# Mutational analysis of a minibinder against a DUF1090 protein

A lone leucine stands out among the lysines, arginines and glutamates of a largely helical site on the target, a DUF1090 domain-containing protein from Enterobacterales. All structures and binding outcomes described here come from computation, and none has been measured.

Target sequence: MKKVLISLSVLVTSLTVMSAQAANDTTGCEAKKQEIQQELSMAREQGNKARIAGLEKALRENSEHCTDSGLLKARQEKVAEKQQKVQEREQSLREAQADGRHEKIEKQQRKLDDARDELNRAKAMLAK

Starting minibinder, 90 residues: MNEELEGKVTYFEVVNLAEGLSALSDEEIDRLAAIAERIIREGGDPELSDEDEELLRKAKRLMVAAGDFDDDPETILVAVELLREVRRSQ

Predicted complex (target, then binder):
Amino acid sequence: MKKVLISLSVLVTSLTVMSAQAANDTTGCEAKKQEIQQELSMAREQGNKARIAGLEKALRENSEHCTDSGLLKARQEKVAEKQQKVQEREQSLREAQADGRHEKIEKQQRKLDDARDELNRAKAMLAK
Amino acid sequence: MNEELEGKVTYFEVVNLAEGLSALSDEEIDRLAAIAERIIREGGDPELSDEDEELLRKAKRLMVAAGDFDDDPETILVAVELLREVRRSQ
């Protein structure tokens, strides 16, 4: 009988620990707010009046309009846009290769590499 | 134009893009705006001169270094306009 009560207490403690991982979720609109505040602090230390004004407006916009679901949707749409751009650059490279002109091939390879970098950065934003 | 852009980027992103572009000269800013306007007008992937492509790559590197990059030509134009307004006020 006493052993059963100990097991229930352990389960409740485990759920409490699981709740604590929510404190590590500085993502989405709250993470963006903190980023704006950090940039604003730096701009104030530098005396950059124009940047201060811009960042103060950005902070207000974030407070009034940012939602986690809207931010995630916008980031997902950006990833899809960058994926489509990669596909288009892959096709352009294939066309340049069929043409056989070395300068055109090199140019399209650089554009493809750039598009892939952009896609990777857009994907990284999904976790932030 | 503002309504269309509000669905694509936040004001924070525009501020950061303008900060990244602040290393460019007034002439480079004017050329960058012309490139973005051409992309919008012609659509797709217009064939740019080597000089225009190098400027666009330079601008992209500066915006990436500033933290928030967006190569959408309408977003670039809004960031250029913010930078021009800042320069006029100084």
């Amino acid at each position: 009988m006493k052993k059963v009560l100990i097991s229930l207490s352990v389960l409740v403690t485990s759920l409490t620990v699981m709740s604590a991982q929510a404190a590590n979720d500085t993502t989405g609109c709250e993470a963006k707010k903190q980023e704006i505040q950090q940039e604003l602090s730096m701009a104030r230390e530098q005396g950059n009046k124009a940047r201060i004004a811009g960042l103060e407006k950005a902070l207000r916009e974030n407070s009034e309009h940012c939602t986690d679901s809207g931010l995630l949707k916008a980031r997902q749409e950006k990833v899809a846009e960058k994926q489509q751009k990669v596909q288009e650059r892959e096709q352009s490279l294939r066309e340049a290769q069929a043409d056989g002109r070395h300068e055109k091939i090199e140019k399209q390879q650089r554009k493809l590499d750039d598009a892939r970098d952009e896609l990777n950065r857009a994907k990284a934003m999904l976790a932030k | 134009m503002n309504e269309e852009l509000e669905g694509k980027v936040t004001y924070f992103e525009v501020v950061n893009l303008a900060e990244g572009l602040s290393a460019l000269s007034d002439e480079e800013i004017d050329r960058l705006a012309a490139i973005a306007e051409r992309i919008i007008r012609e659509g797709g992937d217009p064939e740019l001169s080597d000089e225009d492509e190098e400027l666009l790559r330079k601008a992209k590197r500066l915006m990436v270094a500033a933290g928030d990059f967006d190569d959408d030509p309408e977003t670039i134009l809004v960031a250029v306009e913010l930078l021009r307004e800042v320069r006029r006020s100084q």

Helix 2 of the binder lies against that leucine, target Leu55, while binder helix 4 and nearby loops face a mostly basic stretch from target Lys78 to Arg121. Each mutant carries one binder mutation and is compared with the incumbent, the best design up to that point.

## 1. Gln90 to Leu

Mutating Gln90 to Leu makes the design less likely to bind, by the model. Neither side chain keeps a steady hold on the target from this C-terminal position. Binder Asp70 gains a salt bridge to target Lys82, but the contacts do not explain the decline.

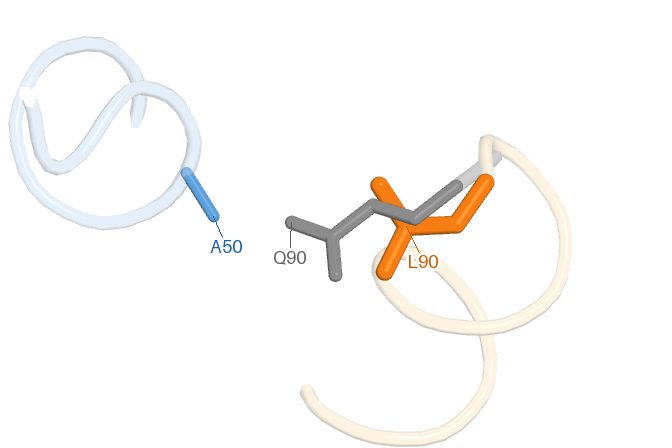
Gln90 to Leu, with the old side chain in gray, the new one in orange and target Ala50 in blue. Dashes in these pictures mark polar contacts in a single prediction; the text counts only contacts that most of the models share.

## 2. Val86 to Asp

The model rates Val86 to Asp, in helix 5, as less likely to bind. Both residues rest against target Ala50. Alanine's methyl group offers a carboxylate no polar partner, so the cost may come from partly shielding a charge from water.

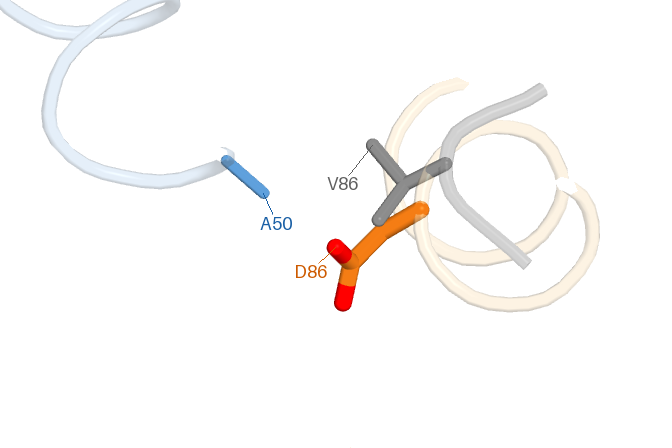
Val86 to Asp beside target Ala50.

## 3. Glu13 to Gln

Changing Glu13 to Gln in helix 2 leaves the predicted likelihood of binding about the same. The glutamate only grazes target Lys32, and the glutamine has no lasting contact, suggesting that this charge contributes little. Elsewhere, binder Asp72 picks up a salt bridge to target Lys82.

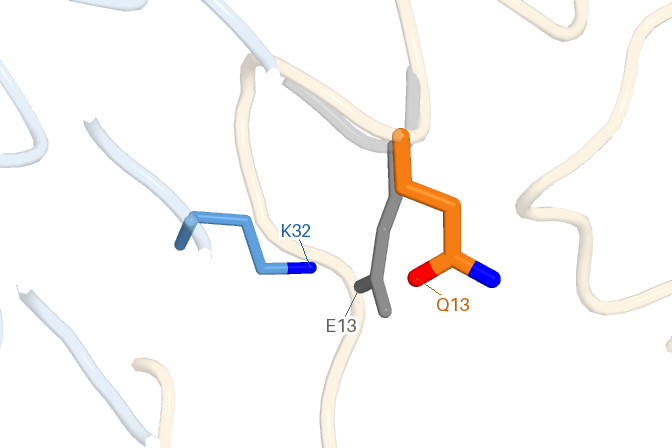
Glu13 to Gln, shown with target Lys32.

## 4. Phe12 to Leu

With Phe12 to Leu, also in helix 2, the design is far less likely to bind, by the model. The phenylalanine lies against target Lys32, Glu35, Ile36, Glu39, Leu55 and Ala58, whereas leucine reaches only Glu35 and Ile36. A broad ring probably covers both the nonpolar residues and the carbon stems of their charged neighbors. New contacts elsewhere, including a hydrogen bond from binder Thr10 to target Lys32, do not compensate.

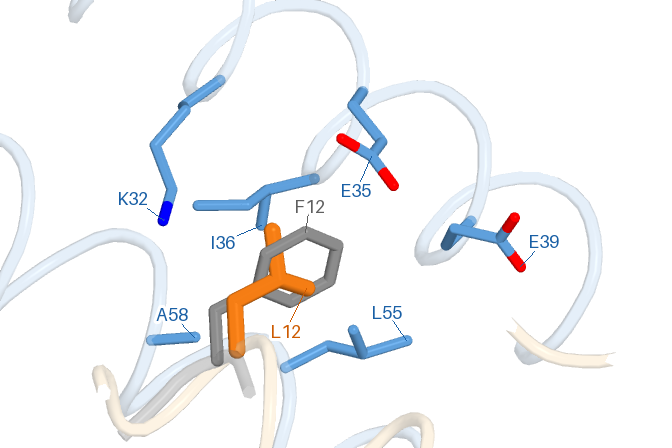
Phe12 to Leu among target Lys32, Glu35, Ile36, Glu39, Leu55 and Ala58.

## 5. Val64 to Glu

Val64 to Glu, in helix 4, is modelled as about as likely to bind as the incumbent. Nonpolar contact with target Arg121 becomes a salt bridge to the same residue, while binder Phe69 loses contact with target Glu118. An exposed ion pair competes with water and may gain no more than the packing it replaces.

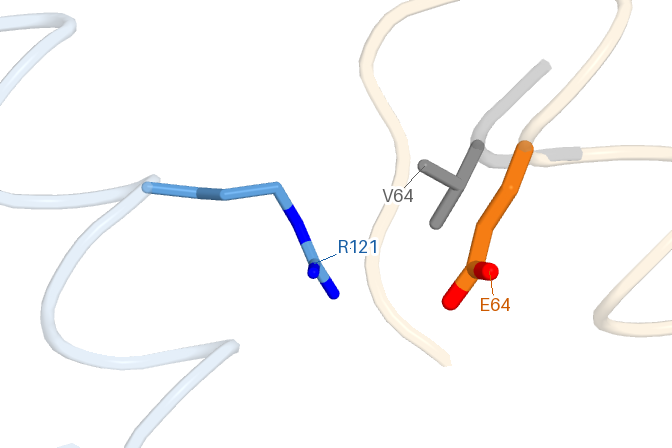
Val64 to Glu next to target Arg121.

## 6. Asp70 to Glu

The loop mutation Asp70 to Glu makes no appreciable difference to predicted binding. Either acid forms a salt bridge with target Lys78, whose flexible side chain presumably accommodates the extra methylene. Binder Arg57 also settles against target Arg110.

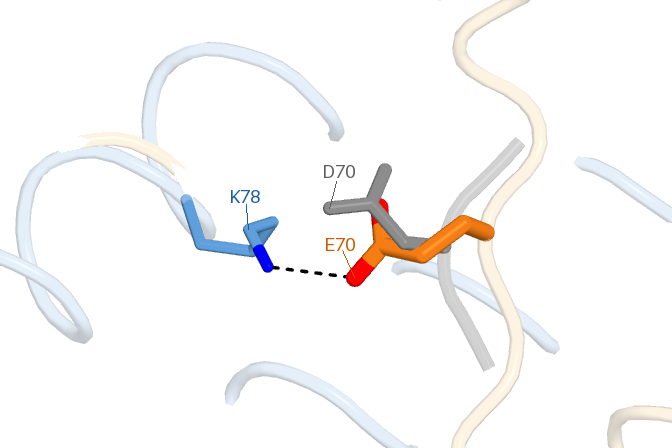
Asp70 to Glu with target Lys78.

## 7. Asp70 to Leu

Asp70 to Leu gives a mutant that the model finds less likely to bind. The salt bridge to target Lys78 disappears, leucine finds no stable partner, and binder Asp71 loses its bridge to target Lys85. Given that glutamate is tolerated, this position appears to depend on negative charge more than on exact length.

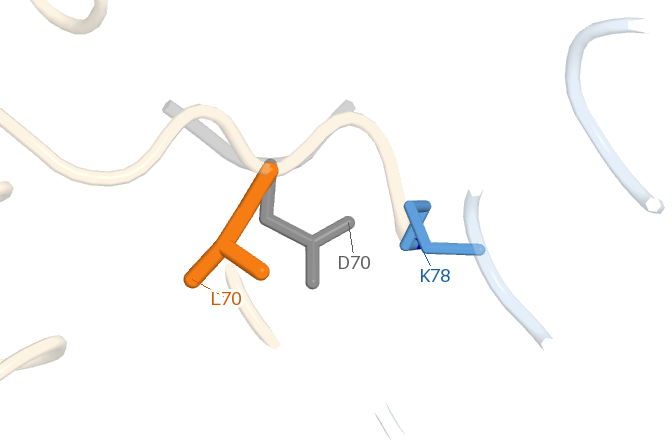
Asp70 to Leu with target Lys78.

## 8. Val64 to Leu

By the model, Val64 to Leu leaves the design roughly as likely to bind as before. Leucine leans on target Arg121 just as valine does, and its extra bulk reaches no new partner.

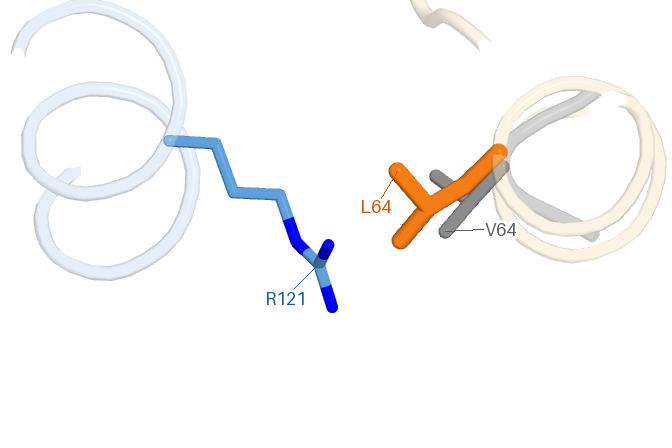
Val64 to Leu alongside target Arg121.

## 9. Val86 to Leu

Val86 to Leu lowers the modelled likelihood of binding. Contact with target Ala50 persists, so no lost interaction accounts for the result. Since both aspartate and leucine fall short, valine's compact, beta-branched shape may matter beyond its nonpolar character.

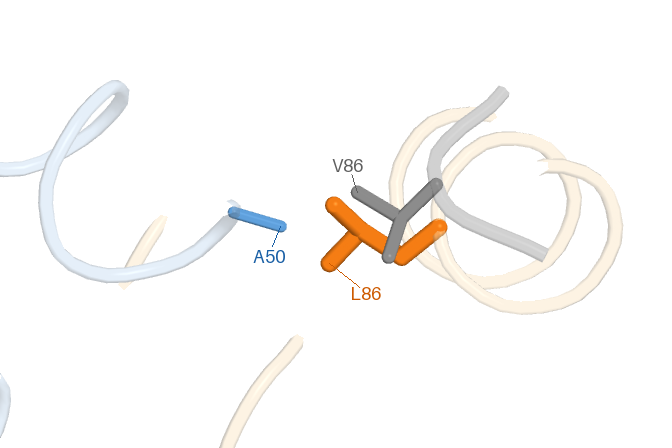
Val86 to Leu beside target Ala50.

## 10. Glu19 to Phe

A mutant carrying Glu19 to Phe in helix 2 is predicted to be less likely to bind. The glutamate merely brushes target Arg51, and the ring makes fuller contact with it, while binder Val64 parts from target Arg121. The added packing may not repay the loss of a negative charge near target Arg51.

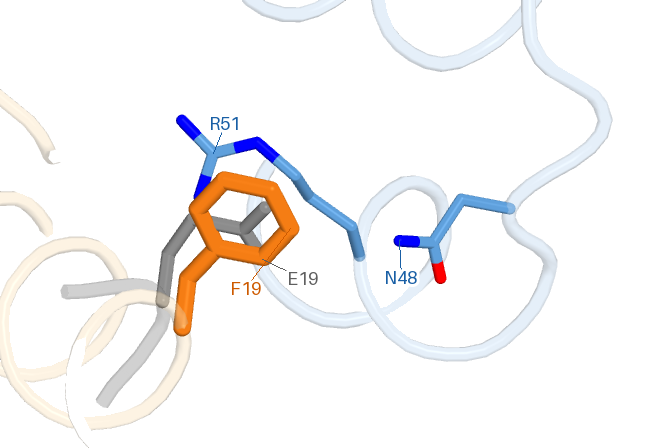
Glu19 to Phe with target Asn48 and Arg51.

## 11. Thr10 to Asp

Mutating Thr10 to Asp, in the loop before helix 2, makes the design more likely to bind, by the model. Threonine hardly reaches target Lys32, but aspartate forms a salt bridge with it, plausibly securing the edge of the patch under binder Phe12. The gain comes although binder Phe12 loses contact with target Ala58, and binder Val64 with target Arg121. This mutant becomes the incumbent, and Asp10 is carried forward.

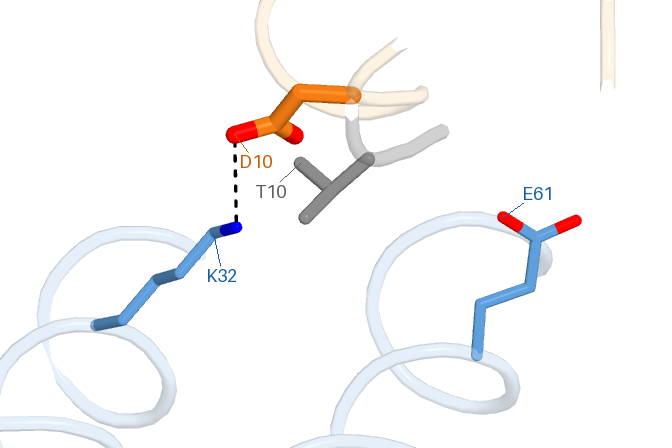
Thr10 to Asp with target Lys32 and Glu61.

## 12. Asn16 to Tyr

The model judges Asn16 to Tyr, in helix 2, far less likely to bind than the new incumbent. Asparagine hydrogen-bonds to target Arg51, whereas tyrosine bonds to target Glu39, and binder Phe12 loses contact with target Lys32. The much larger side chain probably disturbs the seating of the helix. A new backbone hydrogen bond between binder Phe69 and target Arg121 does not make up the loss.

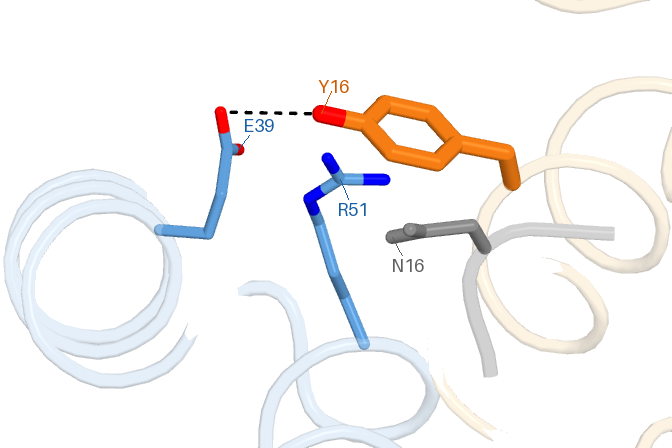
Asn16 to Tyr, shown with target Glu39 and Arg51.

## 13. Glu53 to Lys

Glu53 to Lys, in helix 4, is computed to make binding less likely. The glutamate forms salt bridges with target Lys107 and Lys111, while the lysine holds no steady contact, presumably because like charges repel. The binder also shifts: its Glu19 engages target Asn48 and Arg51, but its Tyr11 and Val15 leave target Gly54, and its Asp45 loses a bridge to target Arg89.

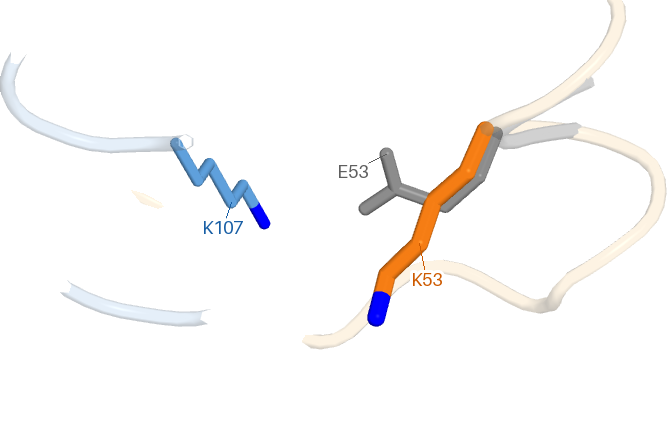
Glu53 to Lys with target Lys107, the old binder superimposed on the new pose.

## 14. Val64 to Leu

Made again in the presence of Asp10, Val64 to Leu leaves the modelled likelihood of binding essentially unchanged. Valine has no persistent target contact in this incumbent, and leucine only skims target Arg121. The position appears permissive in both backgrounds.

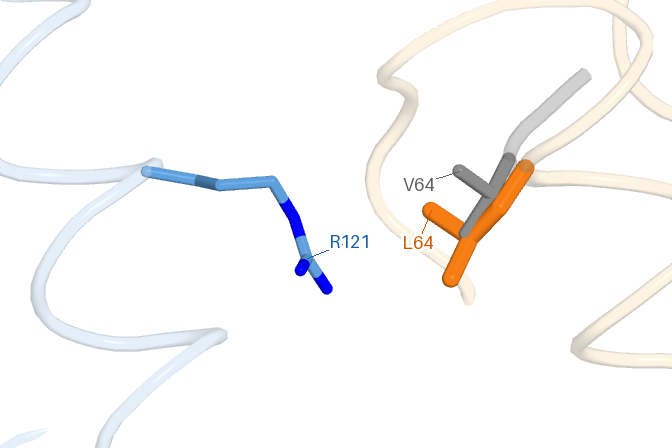
Val64 to Leu near target Arg121.

## 15. Glu6 to Trp

With Glu6 to Trp in helix 1, binding becomes far less likely, by the model. The incumbent's glutamate forms a salt bridge with target Lys57, and tryptophan establishes no stable contact in its place. The lost ion pair is a probable cause, although this mutant cannot separate the missing charge from the added bulk.

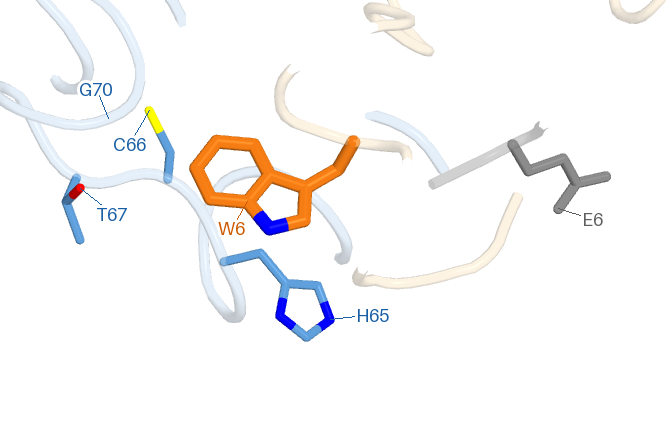
Glu6 to Trp with target His65, Cys66, Thr67 and Gly70, the old binder superimposed on the new pose.

## 16. Lys60 to Arg

Lys60 to Arg, in helix 4, yields a design about equally likely to bind, by the model. Lysine makes only glancing contact with target Glu118. Arginine forms a salt bridge with it and lies against target Asp114, but also approaches the positive charge of target Arg121, while binder Glu53 loses its bridge to target Lys107. These effects seem to cancel, and Lys60 stays.

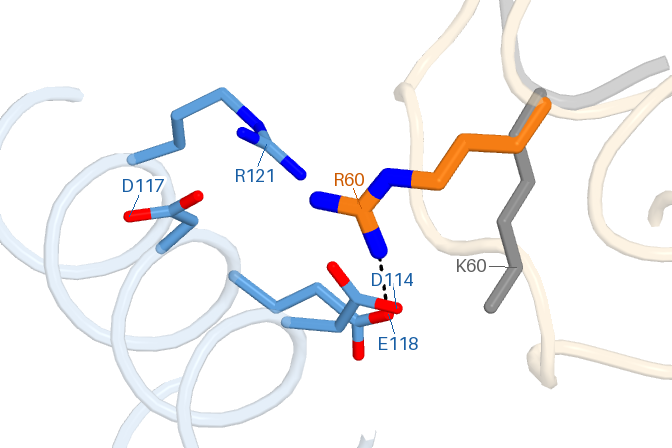
Lys60 to Arg among target Asp114, Asp117, Glu118 and Arg121.

## 17. Asp68 to Ala

The model rates Asp68 to Ala, in the loop after helix 4, as more likely to bind. Aspartate sits at the fringe of target Arg121, Met125 and Lys128, and alanine has no steady contact of its own. However, binder Phe69 now meets target Met125, binder Val64 regains target Arg121, and binder Phe12 regains target Ala58. The benefit may be indirect, with removal of a poorly paired carboxylate letting other residues pack. Ala68 joins Asp10 in the incumbent.

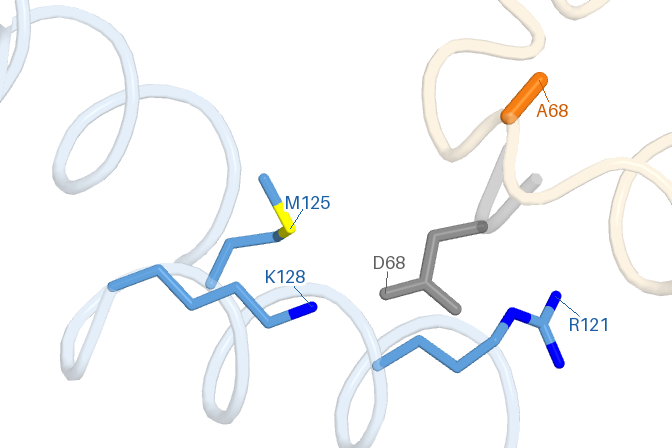
Asp68 to Ala with target Arg121, Met125 and Lys128.

## 18. Asp71 to Thr

In the same loop, Asp71 to Thr leaves the design less likely to bind, by the model. Aspartate forms a salt bridge with target Lys82 despite lying near acidic target Glu118, which threonine only grazes. The bridge appears to be worth more than relief from that repulsion, even though binder Asp72 takes over the pairing with target Lys82.

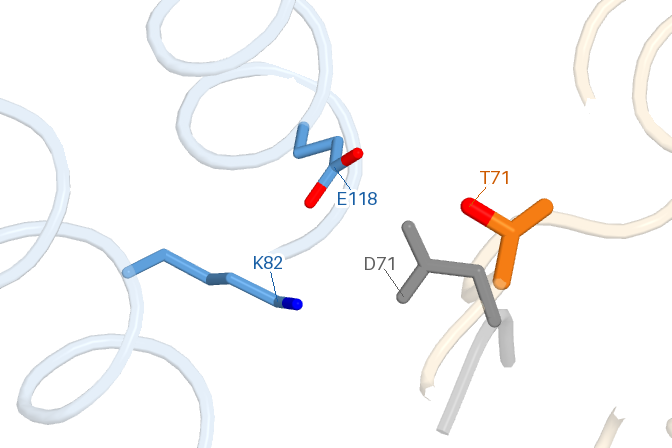
Asp71 to Thr with target Lys82 and Glu118.

## 19. Phe12 to Val

Phe12 to Val produces a mutant predicted to be far less likely to bind. Of the broad target patch beneath the ring, valine retains only Ile36, and binder Tyr11 also loses contact with target Gly54. As with leucine, a smaller nonpolar side chain seems unable to span this surface.

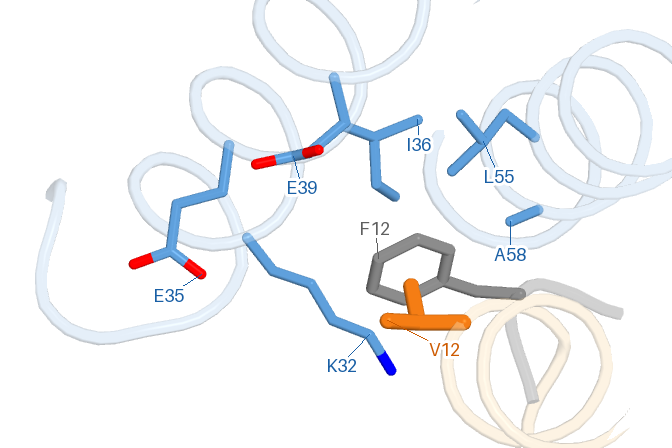
Phe12 to Val among target Lys32, Glu35, Ile36, Glu39, Leu55 and Ala58.

## Final design and target preferences

The best design combines Thr10 to Asp with Asp68 to Ala. By the model, it is far more likely to bind than the starting design, and its interface is predicted with confidence.

Final sequence: MNEELEGKVDYFEVVNLAEGLSALSDEEIDRLAAIAERIIREGGDPELSDEDEELLRKAKRLMVAAGAFDDDPETILVAVELLREVRRSQ

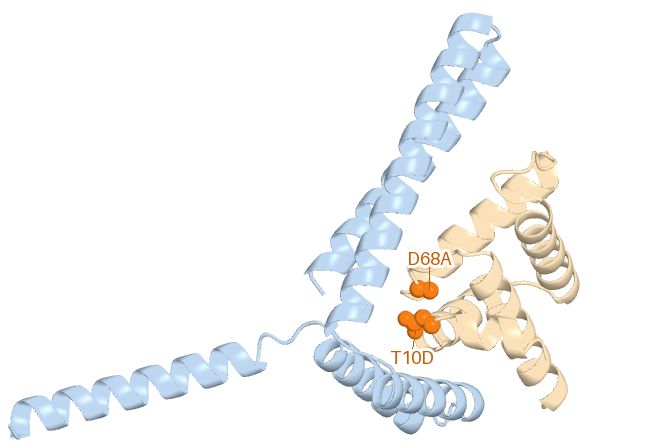
The final complex, with the target in pale blue, the binder in pale orange and the mutated side chains as orange spheres.

The predictions favor a broad aromatic side chain at binder position 12, where phenylalanine covers the surface around target Ile36 and Leu55 and smaller aliphatic residues fare much worse. Binder Tyr11 and Val15 extend this packing over target Gly54, although neither is varied here. A compact polar residue suits position 16, as asparagine does opposite target Arg51, and valine is preferred at position 86 against target Ala50.

Beyond this patch, the predictions favor acids that pair directly with target lysines: binder Glu6 with Lys57, Asp10 with Lys32, Glu53 with Lys107 and Lys111, Asp70 or Glu70 with Lys78, and Asp71 with Lys82. Negative charge does not help everywhere, since alanine outperforms aspartate at binder position 68 and positions 13 and 64 appear indifferent to it. The changes to avoid, by the model, are shrinking Phe12, removing or reversing a paired acid, and placing bulky aromatics at the polar positions 6, 16 and 19.